# Mutations in a minibinder against a DUF6924 domain-containing protein

The target was a DUF6924 domain-containing protein from Actinomycetes.

Target sequence: MTVDDIVDSAPEPPPFFVFVADEATLSSPDHAVLVVDLLHQPGRTVRVRPRDLWSVENNLSLGNMGFDDFARAAVDGVFPGFG

Starting binder sequence: SIVLRNPLLAVAAGGEKFMFDFRVEEMPSGELEIIEPSDEEVEEVLKKFSPESQEVILELVDFARRQIRYHKARLAQ

This is the structural model for those sequences.
Amino acid sequence: MTVDDIVDSAPEPPPFFVFVADEATLSSPDHAVLVVDLLHQPGRTVRVRPRDLWSVENNLSLGNMGFDDFARAAVDGVFPGFG
Amino acid sequence: SIVLRNPLLAVAAGGEKFMFDFRVEEMPSGELEIIEPSDEEVEEVLKKFSPESQEVILELVDFARRQIRYHKARLAQ
């Protein structure tokens, strides 16, 4: 299963992003979720830990922040949180 | 008509791919309605995974259910 498969499977009209529970999510101790951009640069990704999901979801859905804000903040591909 | 579709939740593991769609629609009456996976649909997906994975997936489904209810409430104000 690739990120391209996820992008290609999005329903119409597509949401701005997808939360993906992939093999790494299910097997890792932190269960960090793969977040896939569908809006600005479809196929970009960032990992977000469950404790940060609510704020990432809100900010992306409301348009307060763009996907790039989270991707640029990532450390080793994982968004470190707001605080 | 769809007013908001977020979050879309995918499970892509164990050689399987499943999409759980959460959205708010405006009905012809003008009322807002949540469209989400049924408990039965969720259960059918969960059965394909280990108990440990089921717990993680269910927590994410519960999160998405809470978020779409928050969005409906926000949009209704």

All structures and outcomes described here were computational predictions, not experimental measurements.

## L60I/H71V

Binder variant L60I/H71V came out behind the starting design in the prediction. On the binder's second helix, I60 retained contact with target V33 and added L53, but V71 gave up histidine's hydrogen bond to target E57. Losing this polar partner for the carboxylate may have been the greater cost.

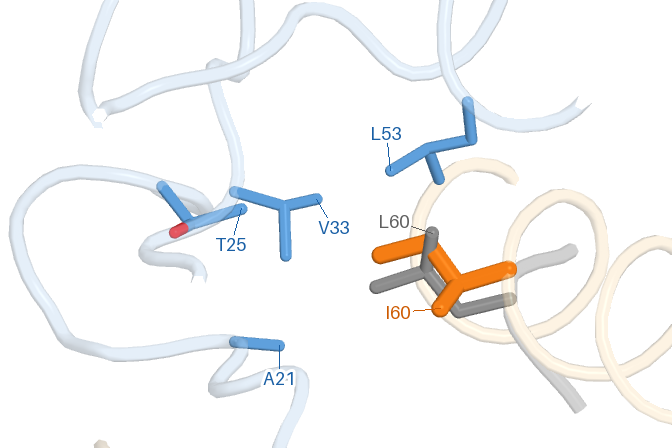
L60I beside target A21, T25, V33 and L53, with the old side chain gray, the new one orange and target residues blue. Here and below, any dashes link polar atoms that lie close in one sampled model; the discussion ignores those that don't recur across predictions.

## N6Q/K17L

Predicted affinity was higher with N6Q/K17L, which became the current lead. In the binder's first strand, the longer glutamine preserved a hydrogen bond to target S61 while also reaching P15 and F16. In the second strand, L17 surrendered lysine's hydrogen bond to target S9 but stayed against M1 and I6, nonpolar neighbors that plausibly suited leucine. Either mutation could have supplied the gain.

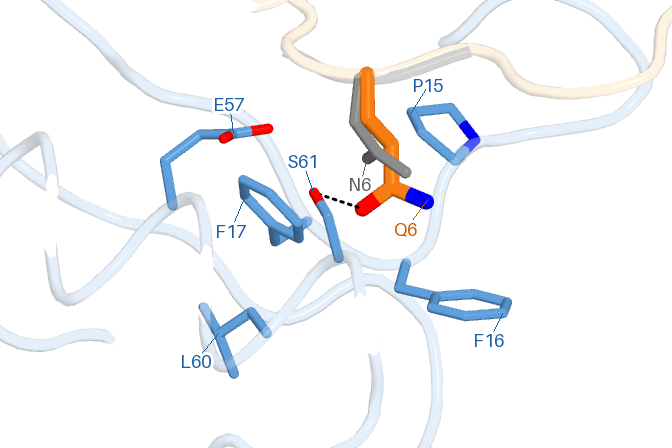
N6Q with target P15, F16, F17, E57, L60 and S61.

## P7A/L8E

P7A/L8E left predicted affinity about level with the current lead. Alanine lost proline's contact with target F19 and only grazed E57. Binder E8 still lay against target P11, P15 and V18 and kept the backbone pairing with F19, which requires no particular side chain and may explain the tolerance.

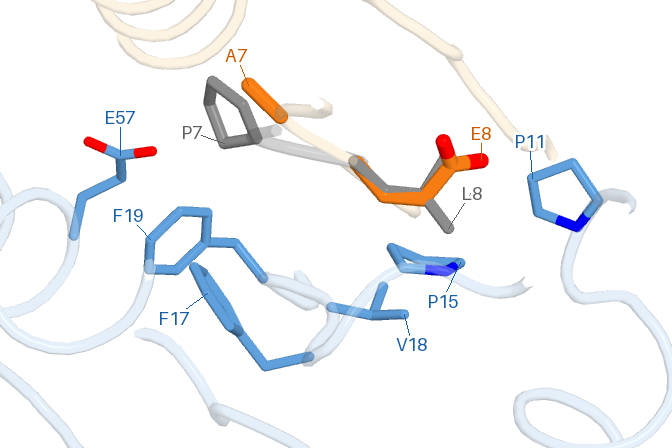
L8E and P7A with target P11, P15, F17, V18, F19 and E57.

## M19N/F63L

M19N/F63L was predicted to weaken binding. Binder F63, on the second helix, had spanned target F19, L53, W54 and E57, whereas leucine reached only L53. The shorter, polar N19 also all but lost methionine's contact with target S9. The aromatic ring seemed the larger sacrifice, although the two effects were not separated.

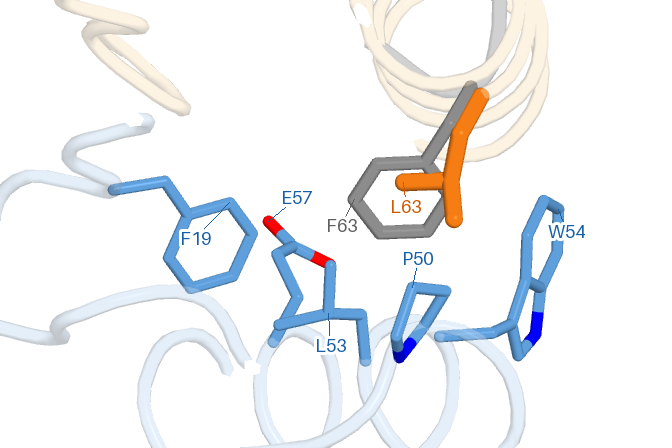
F63L among target F19, P50, L53, W54 and E57.

## R5P/L9V

The prediction for R5P/L9V was essentially unchanged. Proline abandoned arginine's hydrogen bonds to the backbone of target E12 and P13 and rested against S61, while the smaller V9 drew back from target F19. New contacts, including binder V3 with target F16, may have compensated.

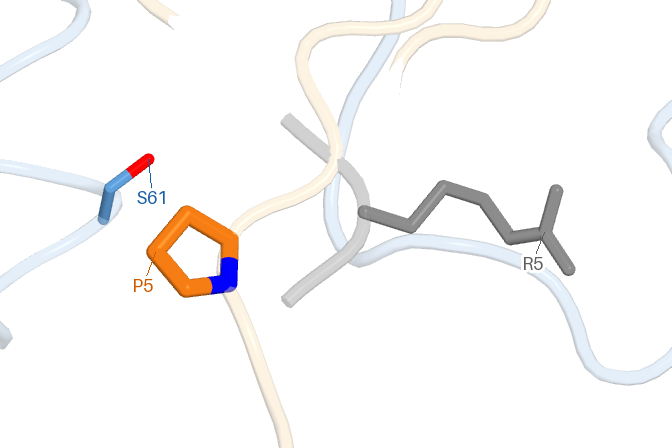
R5P near target S61, with the old binder overlaid on the new pose.

## P7V/G14K

P7V/G14K brought a predicted gain and became the current lead. Binder V7 touched target F19 and E57 as proline had, and K14, in the loop after the first strand, kept glycine's backbone hydrogen bond to target E23. Elsewhere, binder Q67 gained a hydrogen bond to the backbone of target W54, while binder R5 lost its hold on target P11, E12 and P13. These contacts offered no clear explanation, though valine's preference for strands may have helped.

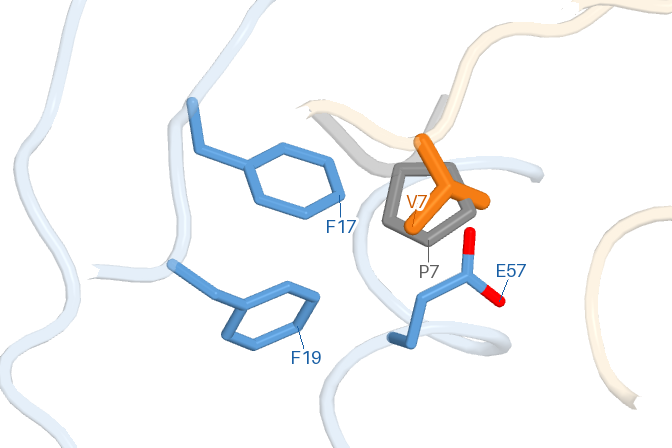
P7V with target F17, F19 and E57.

## E16L/L17K

E16L/L17K produced a large predicted loss. The restored lysine hydrogen-bonded to target S9 and the backbone of D5, but lacked leucine's nonpolar contacts with M1 and I6. Binder position 16, which had only brushed target M1, lost steady contact. Together with N6Q/K17L, this suggested that hydrophobic packing at position 17 mattered more than hydrogen bonding.

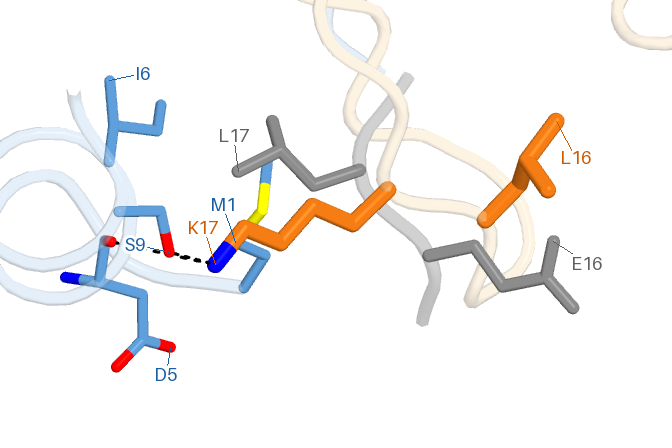
L17K and E16L with target M1, D5, I6 and S9.

## F49L/L60A

F49L/L60A made little difference to predicted affinity. The smaller side chains lost the contacts of binder F49, in a loop, with target L26 and of binder L60 with target V33. Those contacts appeared dispensable, although a new backbone hydrogen bond between binder A12 and target E23 may have offset their loss.

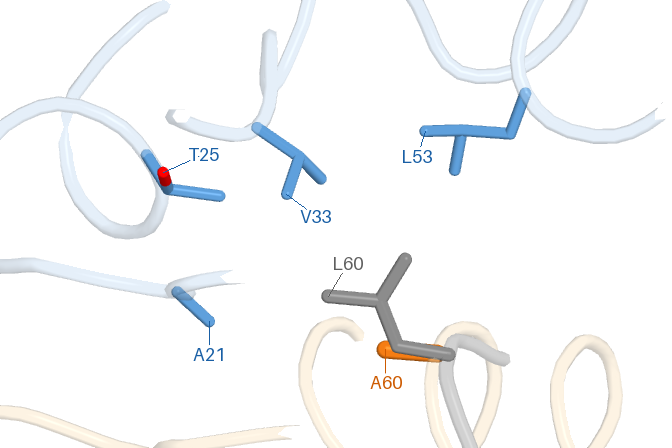
L60A with target A21, T25, V33 and L53.

## V11I/E16W

V11I/E16W came out level with the current lead in the prediction. Despite their added bulk, these strand residues remained marginal, with I11 skimming target A21 and W16 skimming target M1. The tolerance of tryptophan at position 16 pointed further toward position 17 as the source of the E16L/L17K loss.

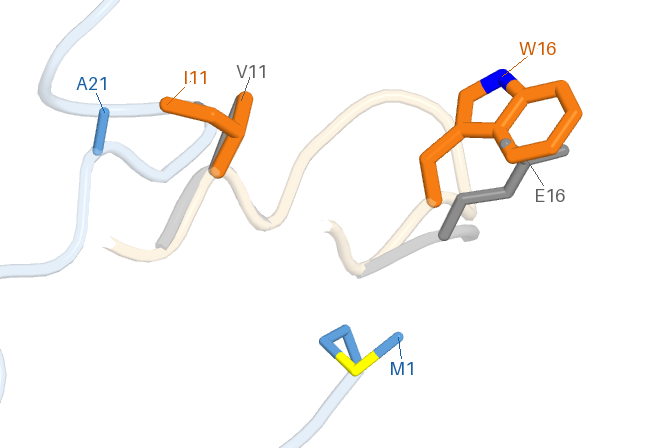
V11I and E16W near target M1 and A21.

## A13G/R66H

Predicted binding held steady with A13G/R66H. Glycine removed the contact with target E23 at the end of the binder's first strand, and binder K14 lost its backbone hydrogen bond to the same residue, suggesting that this end contributed little. Neither arginine nor histidine at helix position 66 engaged the target consistently.

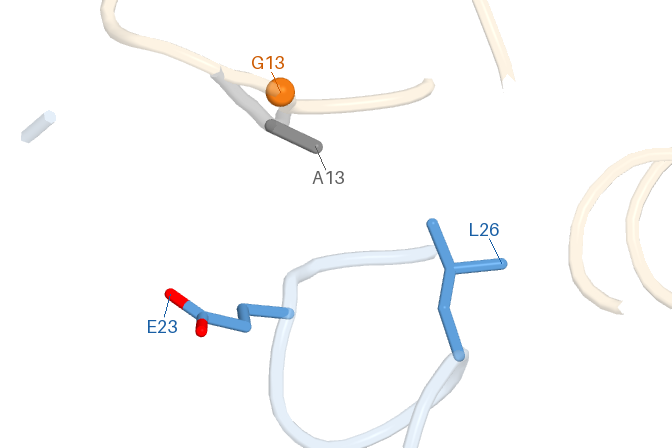
A13G near target E23 and L26.

## F18H/R74L

F18H/R74L gave neither a predicted gain nor a loss. Binder position 18 made no lasting target contact with either ring. Late in the second helix, L74 settled against target L62, which arginine had only grazed, but this hydrophobic match brought no evident net benefit.

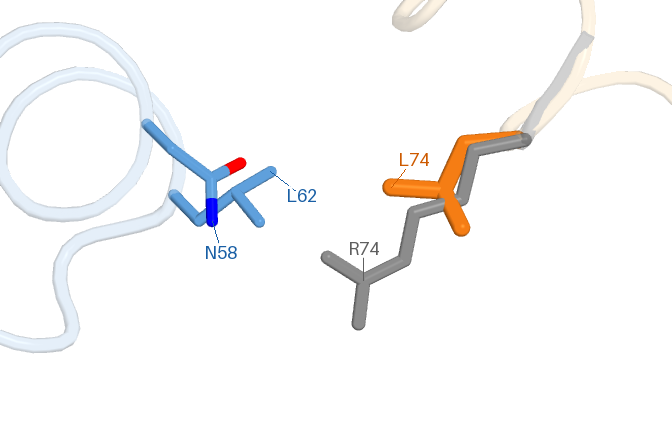
R74L with target N58 and L62.

## E16K/Y70F

Predicted affinity was similar with E16K/Y70F. Reversing the charge at binder position 16 left its faint contact with target M1 unchanged. F70 lay against target N58 as tyrosine had, so the hydroxyl appeared unnecessary.

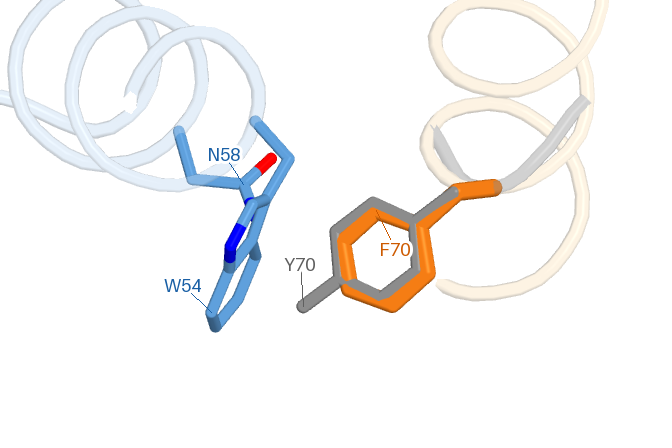
Y70F with target W54 and N58.

## R5K/S53H

R5K/S53H had no clear effect on predicted binding. Binder K5 formed a hydrogen bond to the backbone of target S61, and H53, on the second helix, maintained serine's contact with target L26. As in the preceding variant, binder Q67 traded its bond to the backbone of target W54 for one to N58, suggesting interchangeable partners.

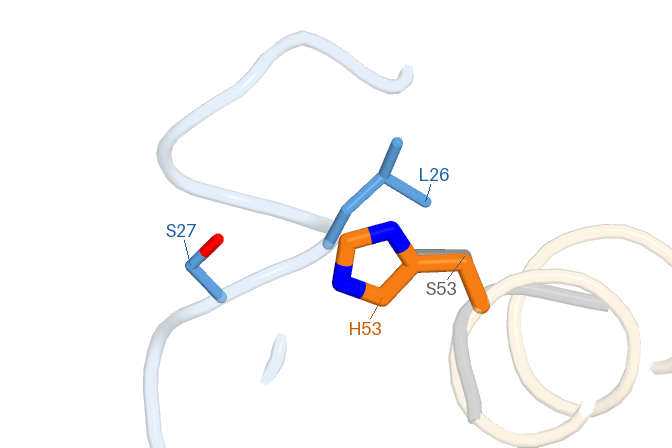
S53H with target L26 and S27.

## L9F/L17D

Predicted affinity was lower for L9F/L17D. Binder F9 kept contact with target F19 and added A21. D17 touched target M1 and hydrogen-bonded to its backbone, but no longer reached I6. Phenylalanine could not be excluded as a cause, yet a charged residue at position 17 again accompanied a predicted loss.

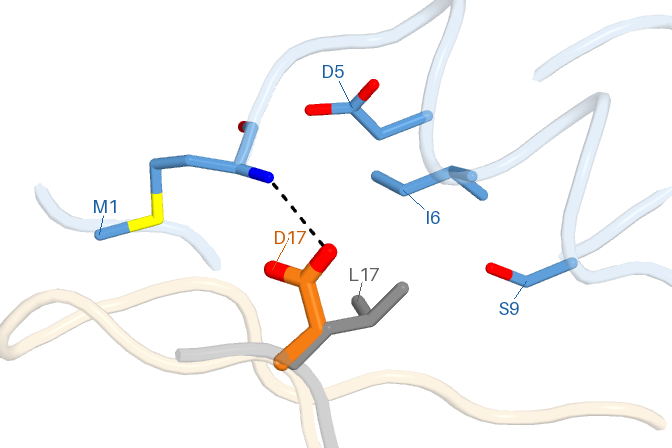
L17D with target M1, D5, I6 and S9.

## Q6I/S29D

Q6I/S29D roughly matched the current lead in predicted affinity. The pose shifted, and binder I6 left target P15 for F19 and E57, taking over the contacts of binder V7. The same target site thus stayed covered, which may explain the even result. Loop position 29 had no stable target contact before or after.

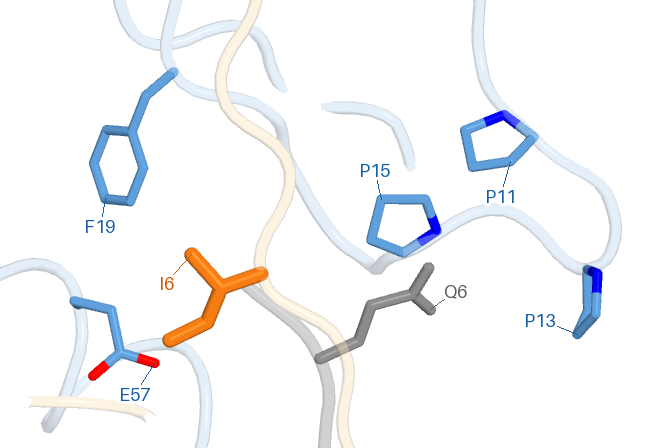
Q6I with target P11, P13, P15, F19 and E57.

## D21L/I57V

D21L/I57V fell far behind in the prediction. In the binder's second strand, L21 lost aspartate's slight contact with target P11, while the shorter V57 on the second helix scarcely reached target L26. The pose shifted, separating binder M19 from target S9. Such small local changes did not readily explain the result, and either mutation may have disturbed the binder's own structure.

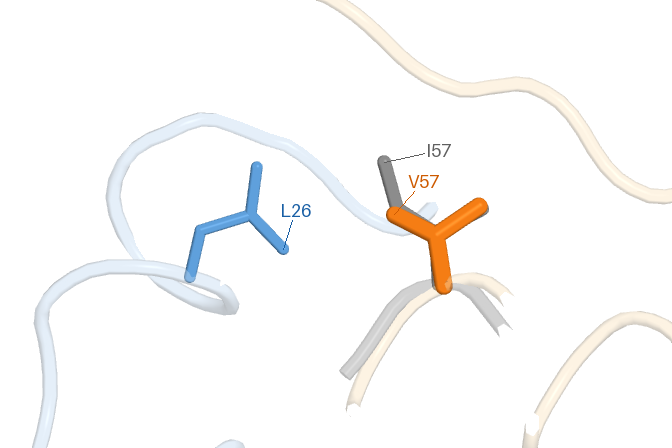
I57V beside target L26.

## What the predictions favored

The best design carried N6Q/P7V/G14K/K17L. It came out far ahead of the starting design in predicted affinity, with a confidently modelled interface.

Final binder sequence: SIVLRQVLLAVAAKGELFMFDFRVEEMPSGELEIIEPSDEEVEEVLKKFSPESQEVILELVDFARRQIRYHKARLAQ

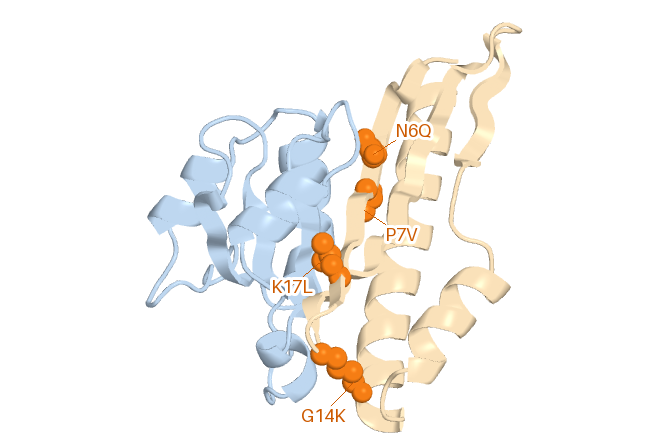
The final complex, with the target pale blue, the binder pale orange and side chains differing from the start shown as orange spheres.

The predictions favored a binder strand, spanning positions 8 to 12, whose backbone paired with target F19 and A21, preceded by valine at position 7 against target F19 and E57. The clearest side-chain preference was for a hydrophobic residue at binder position 17, covering target M1 and I6. Lysine and aspartate fared worse there despite forming hydrogen bonds.

On the binder's second helix, the predictions favored an aromatic residue at position 63 across target F19, L53, W54 and E57, with polar Q67 and H71 hydrogen-bonding to target E57. Because mutations came in pairs, these assignments remained inferences. Binder positions 5, 11, 13, 49, 53 and 74 accepted substitutions with little predicted effect. The changes to avoid were a charge at position 17, shrinking F63 and M19 together, and the pairs L60I/H71V and D21L/I57V.